A binder for this face of the phosphocarrier protein HPr from Bacillota must deal with two kinds of surface: helices bearing glutamates, glutamines and histidines, and a neighbouring strand with exposed backbone. Polar groups like these give up water when covered, so the problem is to supply new partners while still packing closely.

The target sequence: MIQFQVTVMVEGGLHARPAALLVNRAAQSQSKITLNKGDKQADGRSILGIMTLGVSQGDSLTVRVEGSDEEHVAEVIQQMFSHSL

The starting antibody Fv: VH: EVQLQESGPSLVKPSQTLSLTCSVTGDVEGFLIWSWIRKFPGNKLEYMGYIFLNGNPFYHPSLKSRISITRDTSKNQHYLQLSSVTTEDTATYYCANLVRGYWGEGTLVTVSA VL: DIVLTQSPATLSVTPGDSVSLSCRASQSIFNNLHWYQQKSHESPRLLIKYASTLHSGIPSRFSGSGSGTDFTLSINSVETEDFGMYFCQQRLPQSSTFGGGTKLEIK

Folding the sequences together gives this model.
């Protein structure tokens, strides 16, 4: 299991388009991906769950990745938040 | 077996640009991040930055004005350029894939007049 | 930057002793703490990843523990080949850093 924190950089936060990018990446993965904003949690494969987190630009999220490809998936997600999210 | 090898000049004059090549051999399918690290005299390690498979770099903020990391996927090579060097840039330079635990042998670069 | 503080700076032991090396982070890094060994004139060798996962090919006498800010590398029954430098590293995005190192030497 890999856990890390990311900062949301995209203007408008994790609205429909950024959320869809993350969901699409999660769907290609064999790992369970979980996002937390404080006490709120979302499944990384749930676009509604992610959008309901209420994430704004500059917010921090905790990401948890657990599965057979967790190292690969964690690298990809960290890169996505560094450039696209 | 994956192997990494650094190459470039061992002596660079102050104010010049330090340029190094990392040559990679072996099967690197699924390797995403290629990093540069340097070791100063006194065993101090500094992470310099990386390049991601898609060509996006990351640079440590302390180096951001002077560093460039690029790649040539057709040659399996990654490049480090560090401009405006001083004697404080004297170090052993490594390329690595840190996640998979592969490091080059390192190359000592001395910055001296 | 996240500062990693390693202690002790030097640890002198006899082969067969069991030892623990400390790494402290200036803020929580969850389990993103990795341990390396570097012998003289060699490149760093990955020992432990994500605080406690033994890297492929590393002897089982090495183990790692901790989370958040406090981390430990343990060597059960030190062998003569284990003497050298040990570094901790965190690999969070945008701010990967190394500790100052612990020298494990024969005494």
């Amino acid at each position: 299991m890999i856990q890390f924190q990311v900062t949301v950089m995209v203007e408008g936060g994790l609205h429909a388009r950024p959320a869809a990018l993350l969901v699409n990446r999660a769907a290609q993965s064999q790992s369970k991906i979980t996002l937390n904003k404080g006490d709120k949690q979302a499944d990384g494969r749930s676009i509604l769950g992610i959008m309901t987190l209420g994430v704004s630009q500059g917010d921090s999220l905790t990401v948890r990745v657990e599965g057979s490809d967790e190292e690969h998936v964690a690298e990809v997600i960290q890169q996505m938040f560094s450039h696209s999210l | 077996e994956v192997q990494l090898q650094e190459s470039g000049p061992s002596l660079v004059k102050p104010s010049q640009t330090l340029s190094l090549t990392c040559s990679v051999t072996g099967d690197v399918e699924g390797f995403l991040i290629w990093s540069w690290i340097r070791k100063f005299p006194g065993n101090k390690l500094e992470y310099m930055g990386y390049i991601f498979l898609n060509g996006n770099p990351f640079y440590h903020p302390s180096l951001k004005s002077r560093i460039s990391i690029t790649r040539d996927t057709s040659k399996n090579q990654h490049y480090l350029q560090l401009s405006s060097v001083t004697t404080e840039d004297t170090a052993t330079y490594y390329c690595a894939n840190l996640v998979r635990g592969y490091w080059g042998e390192g190359t000592l670069v001395t910055v001296s007049a | 930057d996240i500062v990693l503080t390693q202690s002790p700076a030097t640890l002198s032991v006899t082969p067969g002793d069991s030892v623990s090396l400390s790494c402290r982070a200036s803020q929580s890094i969850f389990n993103n703490l990795h341990w390396y060994q570097q012998k003289s004139h060699e490149s760093p060798r990955l020992l432990i990843k994500y605080a406690s996962t033994l890297h492929s090919g590393i002897p089982s006498r090495f183990s790692g523990s901790g989370s958040g800010t406090d981390f430990t590398l343990s060597i059960n029954s030190v062998e003569t080949e284990d003497f050298g430098m040990y570094f901790c590293q965190q690999r969070l995005p945008q701010s990967s850093t190394f500790g100052g190192g612990t020298k494990l030497e024969i005494k």

All structures and binding effects here are computed, not measured. Residues are numbered sequentially along each chain, not by an antibody scheme. Each design is compared with its parent sequence, the best so far.

With heavy-chain Phe52→Tyr in place, the binder is predicted to outperform the starting sequence, and the change is kept. Both rings pack from CDR-H2 against target Gln79. The hydroxyl may suit these polar surroundings, but no new contact explains the gain.

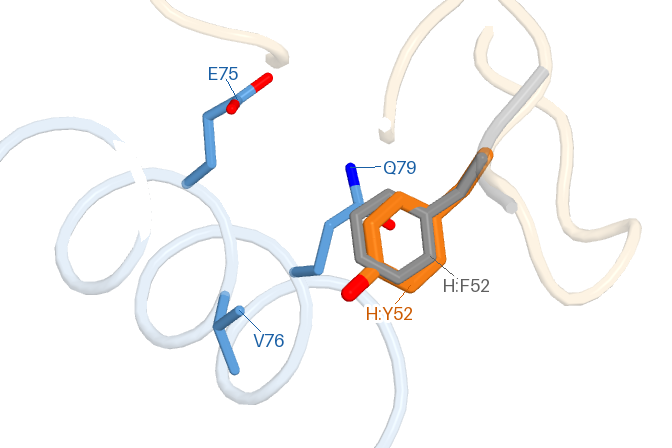
Heavy-chain Phe52→Tyr, with the old side chain gray, the new one orange, and target Glu75, Val76 and Gln79 blue. Here and below, any dashes link polar atoms that lie close in one sampled model; a bond that most other predictions lack is treated as absent in the text.

The modelled grip of the heavy-chain Ile33→Thr + light-chain Ser28→Glu variant tightens, and both changes are carried forward. In CDR-H1, isoleucine only packs against target Glu75, whereas threonine hydrogen-bonds to it through side chain and backbone. Light-chain position 28 makes no steady contact before or after, so threonine is the likelier contributor, though it is not tested alone.

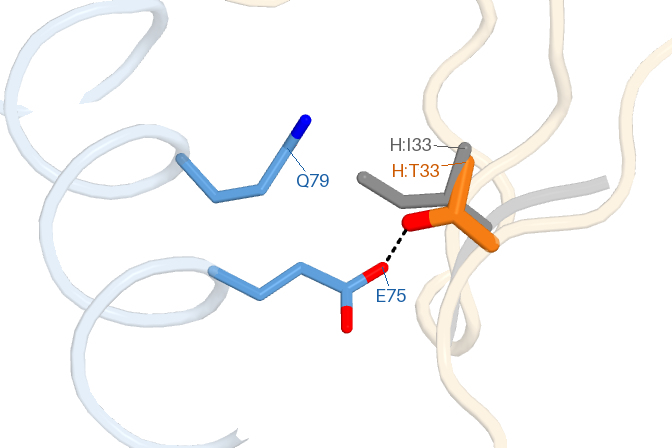
Heavy-chain Ile33→Thr beside target Glu75 and Gln79.

The prediction for light-chain Phe30→Gly is a probable loss of affinity. The CDR-L1 ring covers target Gln3, Phe4, Gln5 and Thr62, while glycine merely grazes Gln3. Light-chain Asn31 gains contacts with the strand, apparently too little compensation, as light-chain Asn32 and the heavy-chain Thr33 backbone also lose hydrogen bonds.

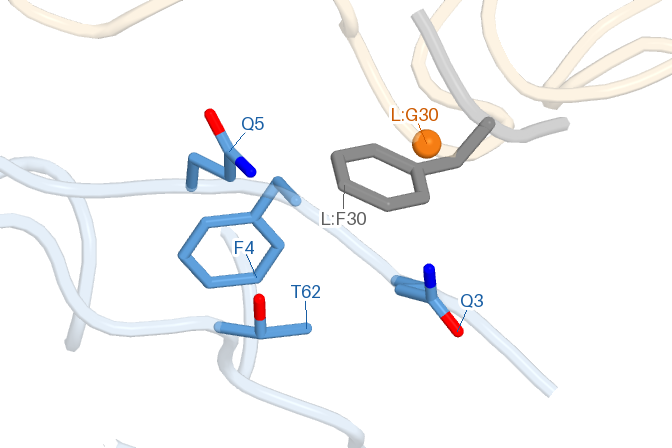
Light-chain Phe30→Gly beside target Gln3, Phe4, Gln5 and Thr62.

The heavy-chain Leu32→Phe + heavy-chain Asn56→Ile + light-chain Asn31→Ile variant, as modelled, seems a far weaker binder. In the parent sequence, these positions respectively pack against target His72 and Glu75, rest on target His83, and hydrogen-bond to the target Met1 backbone. Isoleucine's side chain cannot make that bond, but the variant has no reliable pose to show which change is responsible.

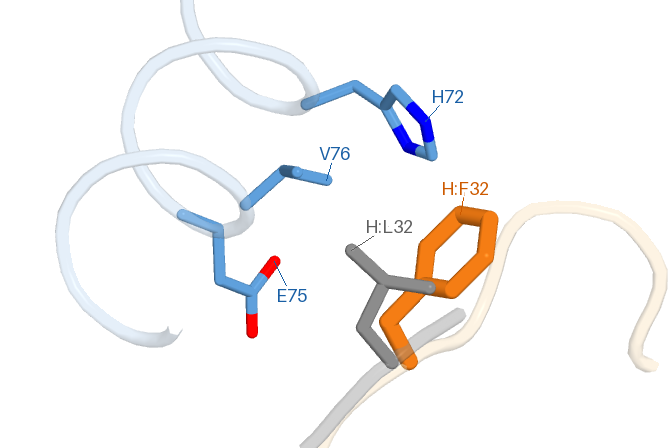
Heavy-chain Leu32→Phe, overlaid on the parent pose, with target His72, Glu75 and Val76.

With heavy-chain Thr33→Pro + Val99→Asp, the binder is predicted to fall far below the parent sequence. Its placement is uncertain, so any explanation rests on the old contacts. Proline lacks both the hydroxyl and the backbone NH that threonine offers target Glu75, and aspartate would put negative charge where the CDR-H3 valine meets target Glu71.

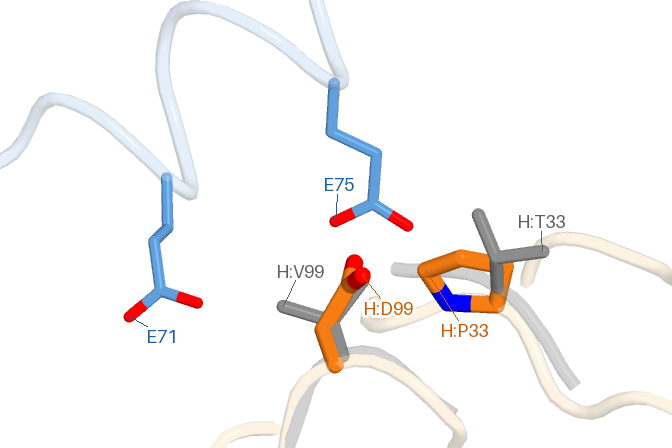
Heavy-chain Thr33→Pro + Val99→Asp, overlaid on the parent pose, with target Glu71 and Glu75.

The computed grip of the light-chain Tyr50→Arg variant loosens sharply. The CDR-L2 tyrosine lies against target Ile2 and Glu71. Arginine still reaches the first and forms a salt bridge with the second, but heavy-chain Thr33 loses its backbone hydrogen bond. Since light-chain Lys49 already pairs with target Glu71, another positive charge may be a poor exchange for the ring.

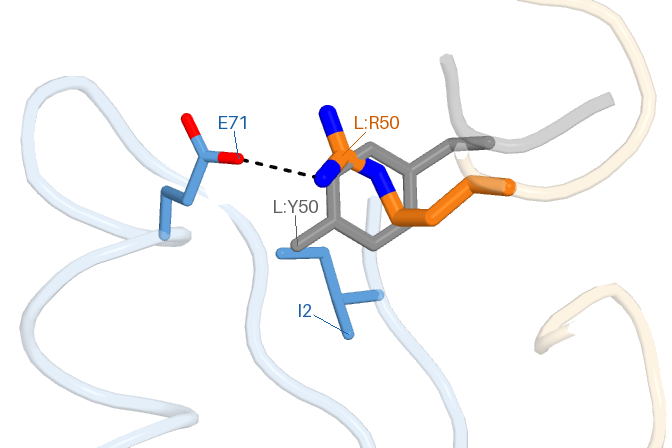
Light-chain Tyr50→Arg beside target Ile2 and Glu71.

For heavy-chain Leu32→Asp + light-chain Phe30→Tyr, the expected result is lower affinity. Tyrosine preserves the ring's packing and adds a hydrogen bond to target Thr62. Aspartate hydrogen-bonds to target His72, but gives up leucine's packing and sits near target Glu75, where repulsion plausibly outweighs the new bonds.

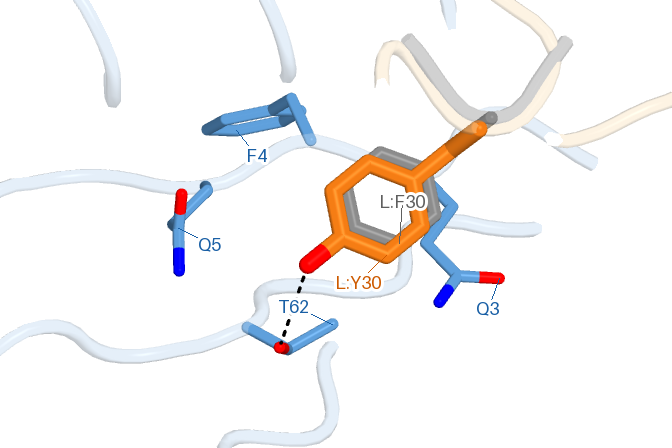
Light-chain Phe30→Tyr beside target Gln3, Phe4, Gln5 and Thr62.

Modelled with the target, the heavy-chain Leu32→Thr + Tyr50→Trp + Val99→Thr design appears to bind much more weakly. Heavy-chain Thr32 trades packing for a hydrogen bond to target Glu75, tryptophan touches target Gln79 without tyrosine's hydrogen bond, and heavy-chain Thr99 only brushes target Glu71 and Glu75. Any of these losses could contribute.

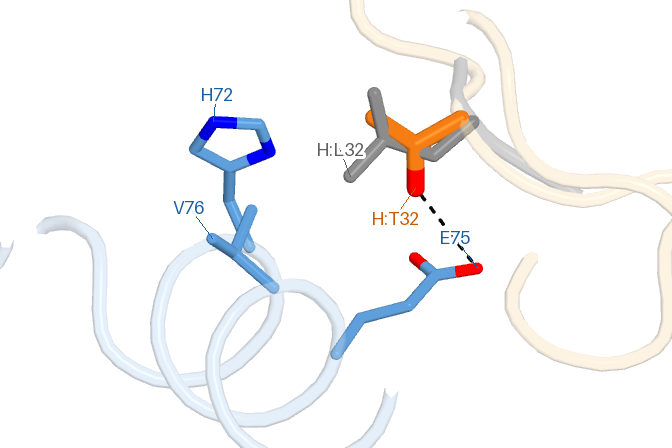
Heavy-chain Leu32→Thr beside target His72, Glu75 and Val76.

With heavy-chain Tyr50→Arg in place, the binder is predicted to underperform the parent sequence. This CDR-H2 tyrosine both packs against and hydrogen-bonds to target Gln79, whereas arginine finds no lasting partner. Other contacts rearrange, and the heavy-chain Thr33 backbone bond disappears. A rigid ring probably positions a polar group better here than a flexible chain does.

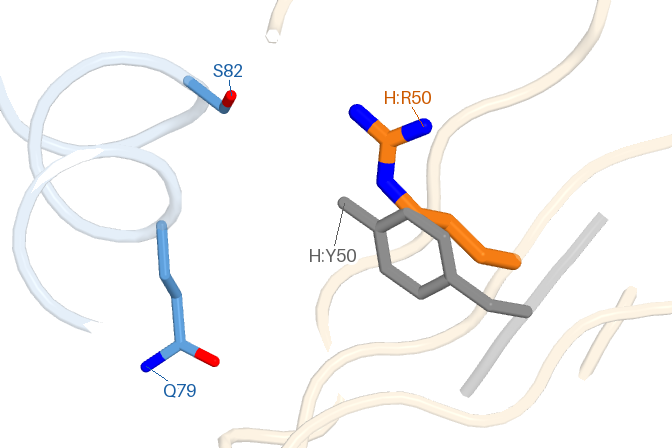
Heavy-chain Tyr50→Arg beside target Gln79 and Ser82.

The predicted grip of the light-chain Asn32→Glu variant loosens greatly. The CDR-L1 asparagine hydrogen-bonds to the backbone of target Gln3. Glutamate is longer, charged and unable to donate a side-chain hydrogen bond, which may explain why the model cannot place this design with confidence.

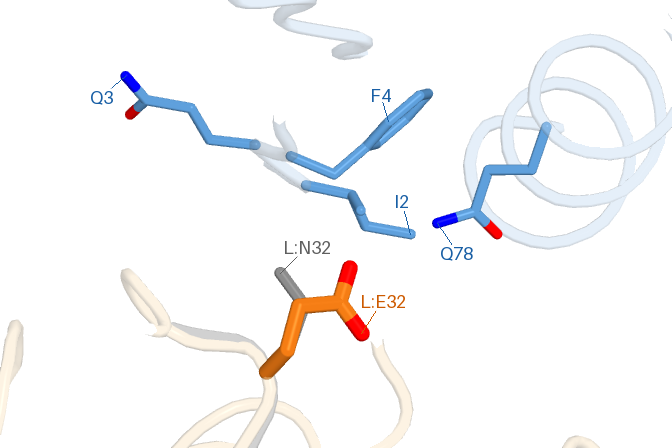
Light-chain Asn32→Glu, overlaid on the parent pose, with target Ile2, Gln3, Phe4 and Gln78.

The calculation for heavy-chain Tyr52→His points to a loss of affinity. The smaller ring packs against target Gln79 as tyrosine does, so the contacts leave the difference unexplained.

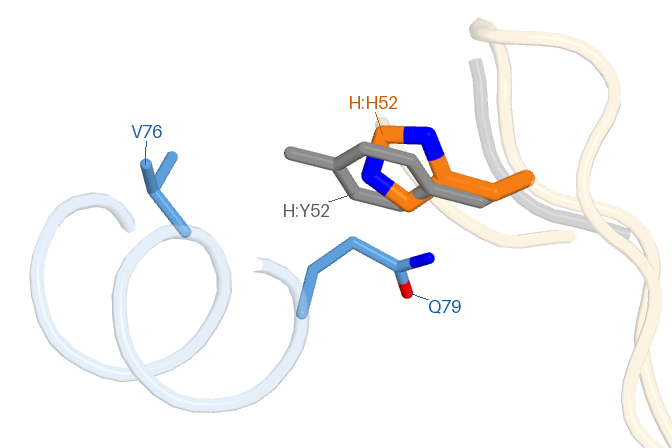
Heavy-chain Tyr52→His beside target Val76 and Gln79.

The heavy-chain Thr33→Asn + light-chain Asn32→Gln + light-chain Tyr50→Arg design is modelled as a far weaker binder. No dependable pose emerges. The changes replace partners of target Glu75, Gln3, Ile2 and Glu71 together; because the arginine is very costly alone, little can be concluded about the other two.

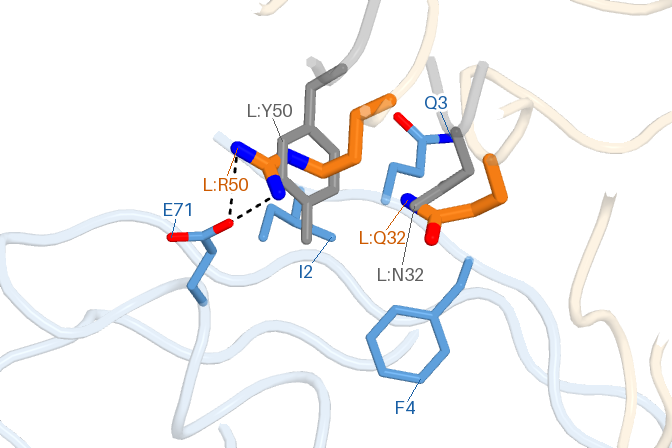
Light-chain Asn32→Gln + Tyr50→Arg with target Ile2, Gln3, Phe4 and Glu71.

With heavy-chain Thr33→Ser + Tyr52→Asn, the binder is predicted to roughly match the parent sequence, which is retained. Serine loses the hydrogen bonds to target Glu75. Asparagine, however, bonds to target Gln79, while heavy-chain Tyr50 switches its hydrogen bond from that residue to target His83. Gains and losses may cancel.

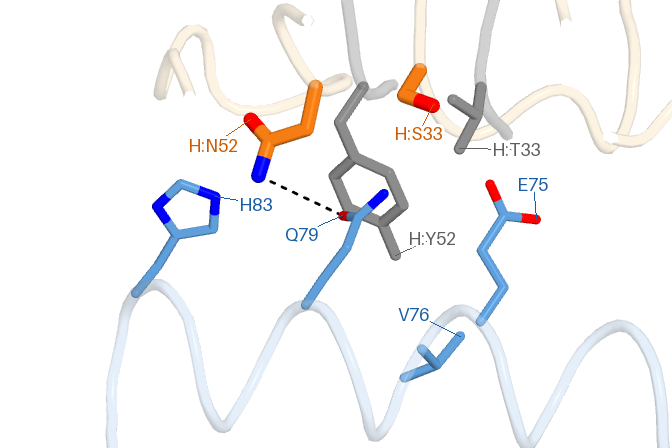
Heavy-chain Thr33→Ser + Tyr52→Asn beside target Glu75, Val76, Gln79 and His83.

The computed grip of the light-chain Phe30→Arg + Tyr50→Trp variant slackens markedly. Both original rings lie against the target's first strand. A flexible cation and a bulkier ring might each disturb that fit, but the complex is too uncertain to tell.

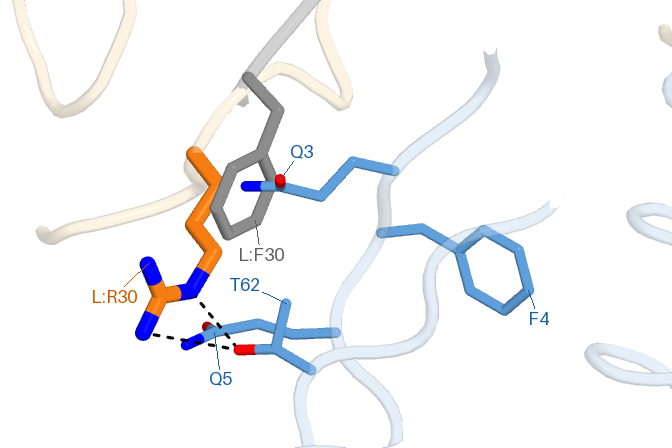
Light-chain Phe30→Arg with target Gln3, Phe4, Gln5 and Thr62.

For heavy-chain Thr33→Arg, the prediction is a probable drop in affinity. A salt bridge to target Glu75 replaces threonine's hydrogen bonds, and heavy-chain Tyr50 loses its bond to target Gln79. The charges are complementary, but the long side chain may fit less well.

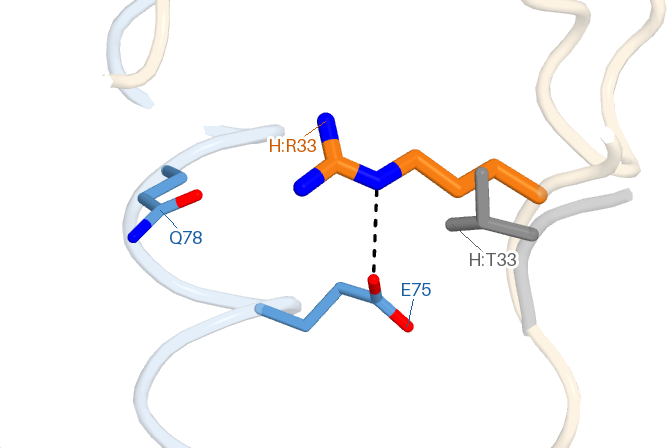
Heavy-chain Thr33→Arg beside target Glu75 and Gln78.

The heavy-chain Tyr50→Phe + light-chain Leu92→Asp variant seems, in the model, a much weaker binder. Lacking the hydroxyl, the ring no longer holds target Gln79. In CDR-L3, leucine only skims target Phe4, and aspartate makes no stable contact. The binder also shifts, gaining packing on target Val76 and Ser82 but losing contacts with target His72 and the Gln3 backbone, so blame is hard to assign.

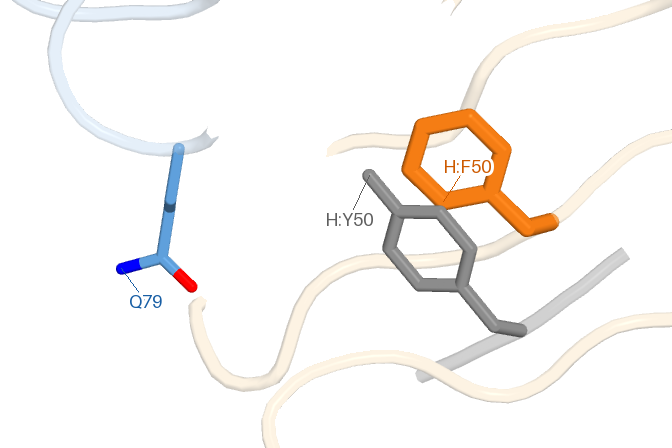
Heavy-chain Tyr50→Phe beside target Gln79.

With heavy-chain Pro57→Leu + light-chain Phe30→Gly + light-chain Leu92→Asn, the binder is predicted to outperform the parent sequence by a wide margin, and all three changes are kept. Heavy-chain Leu57, in CDR-H2, makes a backbone hydrogen bond to target His83, perhaps because replacing proline frees an NH or relaxes the loop. Light-chain Asn92 only lightly touches target Gln5 and Gln78.

Glycine again removes the ring's packing, and light-chain Asn32 loses its bond while light-chain Asn31 settles against target Ile2. Light-chain Glu28 now packs against target Gln5, and heavy-chain Val99 against target Glu75. Since glycine alone is unfavourable, its companions appear to offset or alter its effect, though their shares cannot be separated.

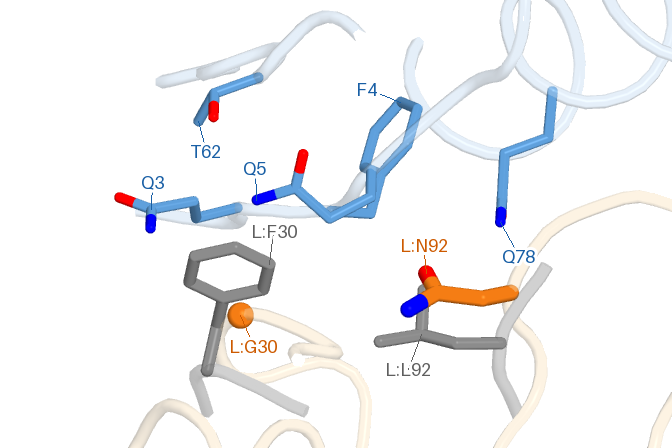
Light-chain Phe30→Gly + Leu92→Asn beside target Gln3, Phe4, Gln5, Thr62 and Gln78.

The modelled grip of the heavy-chain Val99→Leu + light-chain Asn31→Arg variant loosens greatly relative to this new parent sequence. Leucine preserves packing against target Glu75. Arginine keeps the backbone-to-backbone bond with target Gln3 and packs against it, but loses asparagine's side-chain bonds to the target backbone at Met1 and Gln3, along with the Ile2 contact. Light-chain Tyr50 also leaves target Glu71. A new bond from light-chain Asn32 to target Gln78 apparently cannot compensate.

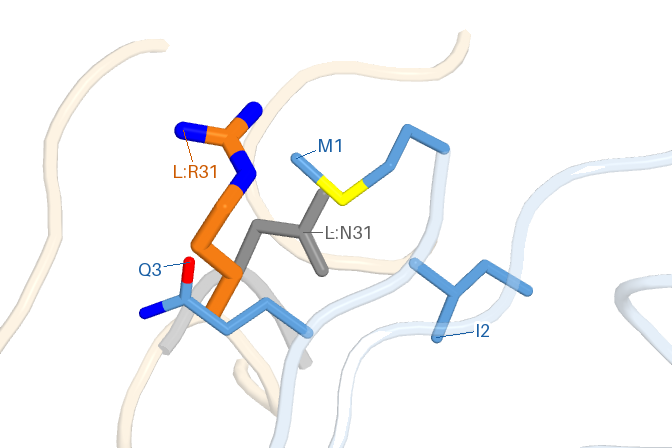
Light-chain Asn31→Arg beside target Met1, Ile2 and Gln3.

The best design overall, predicted to bind far better than the start, carries heavy-chain Ile33→Thr + Phe52→Tyr + Pro57→Leu and light-chain Ser28→Glu + Phe30→Gly + Leu92→Asn.

Its sequence: VH: EVQLQESGPSLVKPSQTLSLTCSVTGDVEGFLTWSWIRKFPGNKLEYMGYIYLNGNLFYHPSLKSRISITRDTSKNQHYLQLSSVTTEDTATYYCANLVRGYWGEGTLVTVSA VL: DIVLTQSPATLSVTPGDSVSLSCRASQEIGNNLHWYQQKSHESPRLLIKYASTLHSGIPSRFSGSGSGTDFTLSINSVETEDFGMYFCQQRNPQSSTFGGGTKLEIK

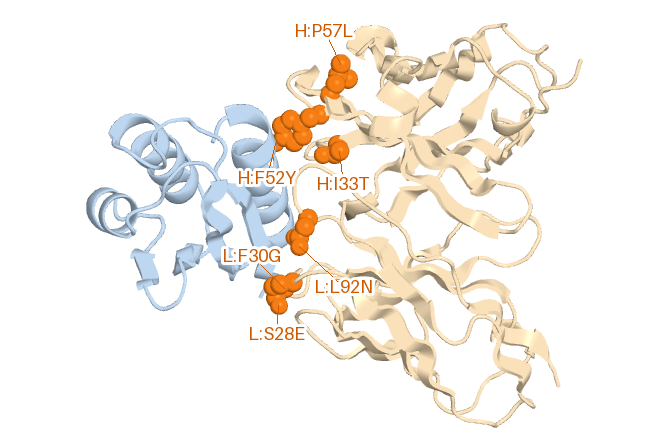
The final complex, with the target pale blue, the binder pale orange, and side chains that differ from the start as orange spheres.

Along the target's helices, the predictions favour a compact hydrogen-bond donor, heavy-chain Thr33, at target Glu75, flanked by nonpolar heavy-chain Leu32 and Val99. They favour tyrosines at heavy-chain positions 50 and 52 around target Gln79, and a backbone at heavy-chain position 57 able to bond to target His83. At the strand, they favour short amides at light-chain positions 31 and 32, with light-chain Tyr50 spanning target Ile2 and Glu71 and light-chain Lys49 pairing with that glutamate. The ring at light-chain position 30 appears dispensable only alongside other changes.

The predictions disfavour acidic side chains next to the target's glutamates, and arginine in place of heavy-chain Thr33 or either chain's Tyr50. On this surface, a new salt bridge is not expected to repay the loss of close packing and well-placed hydrogen bonds.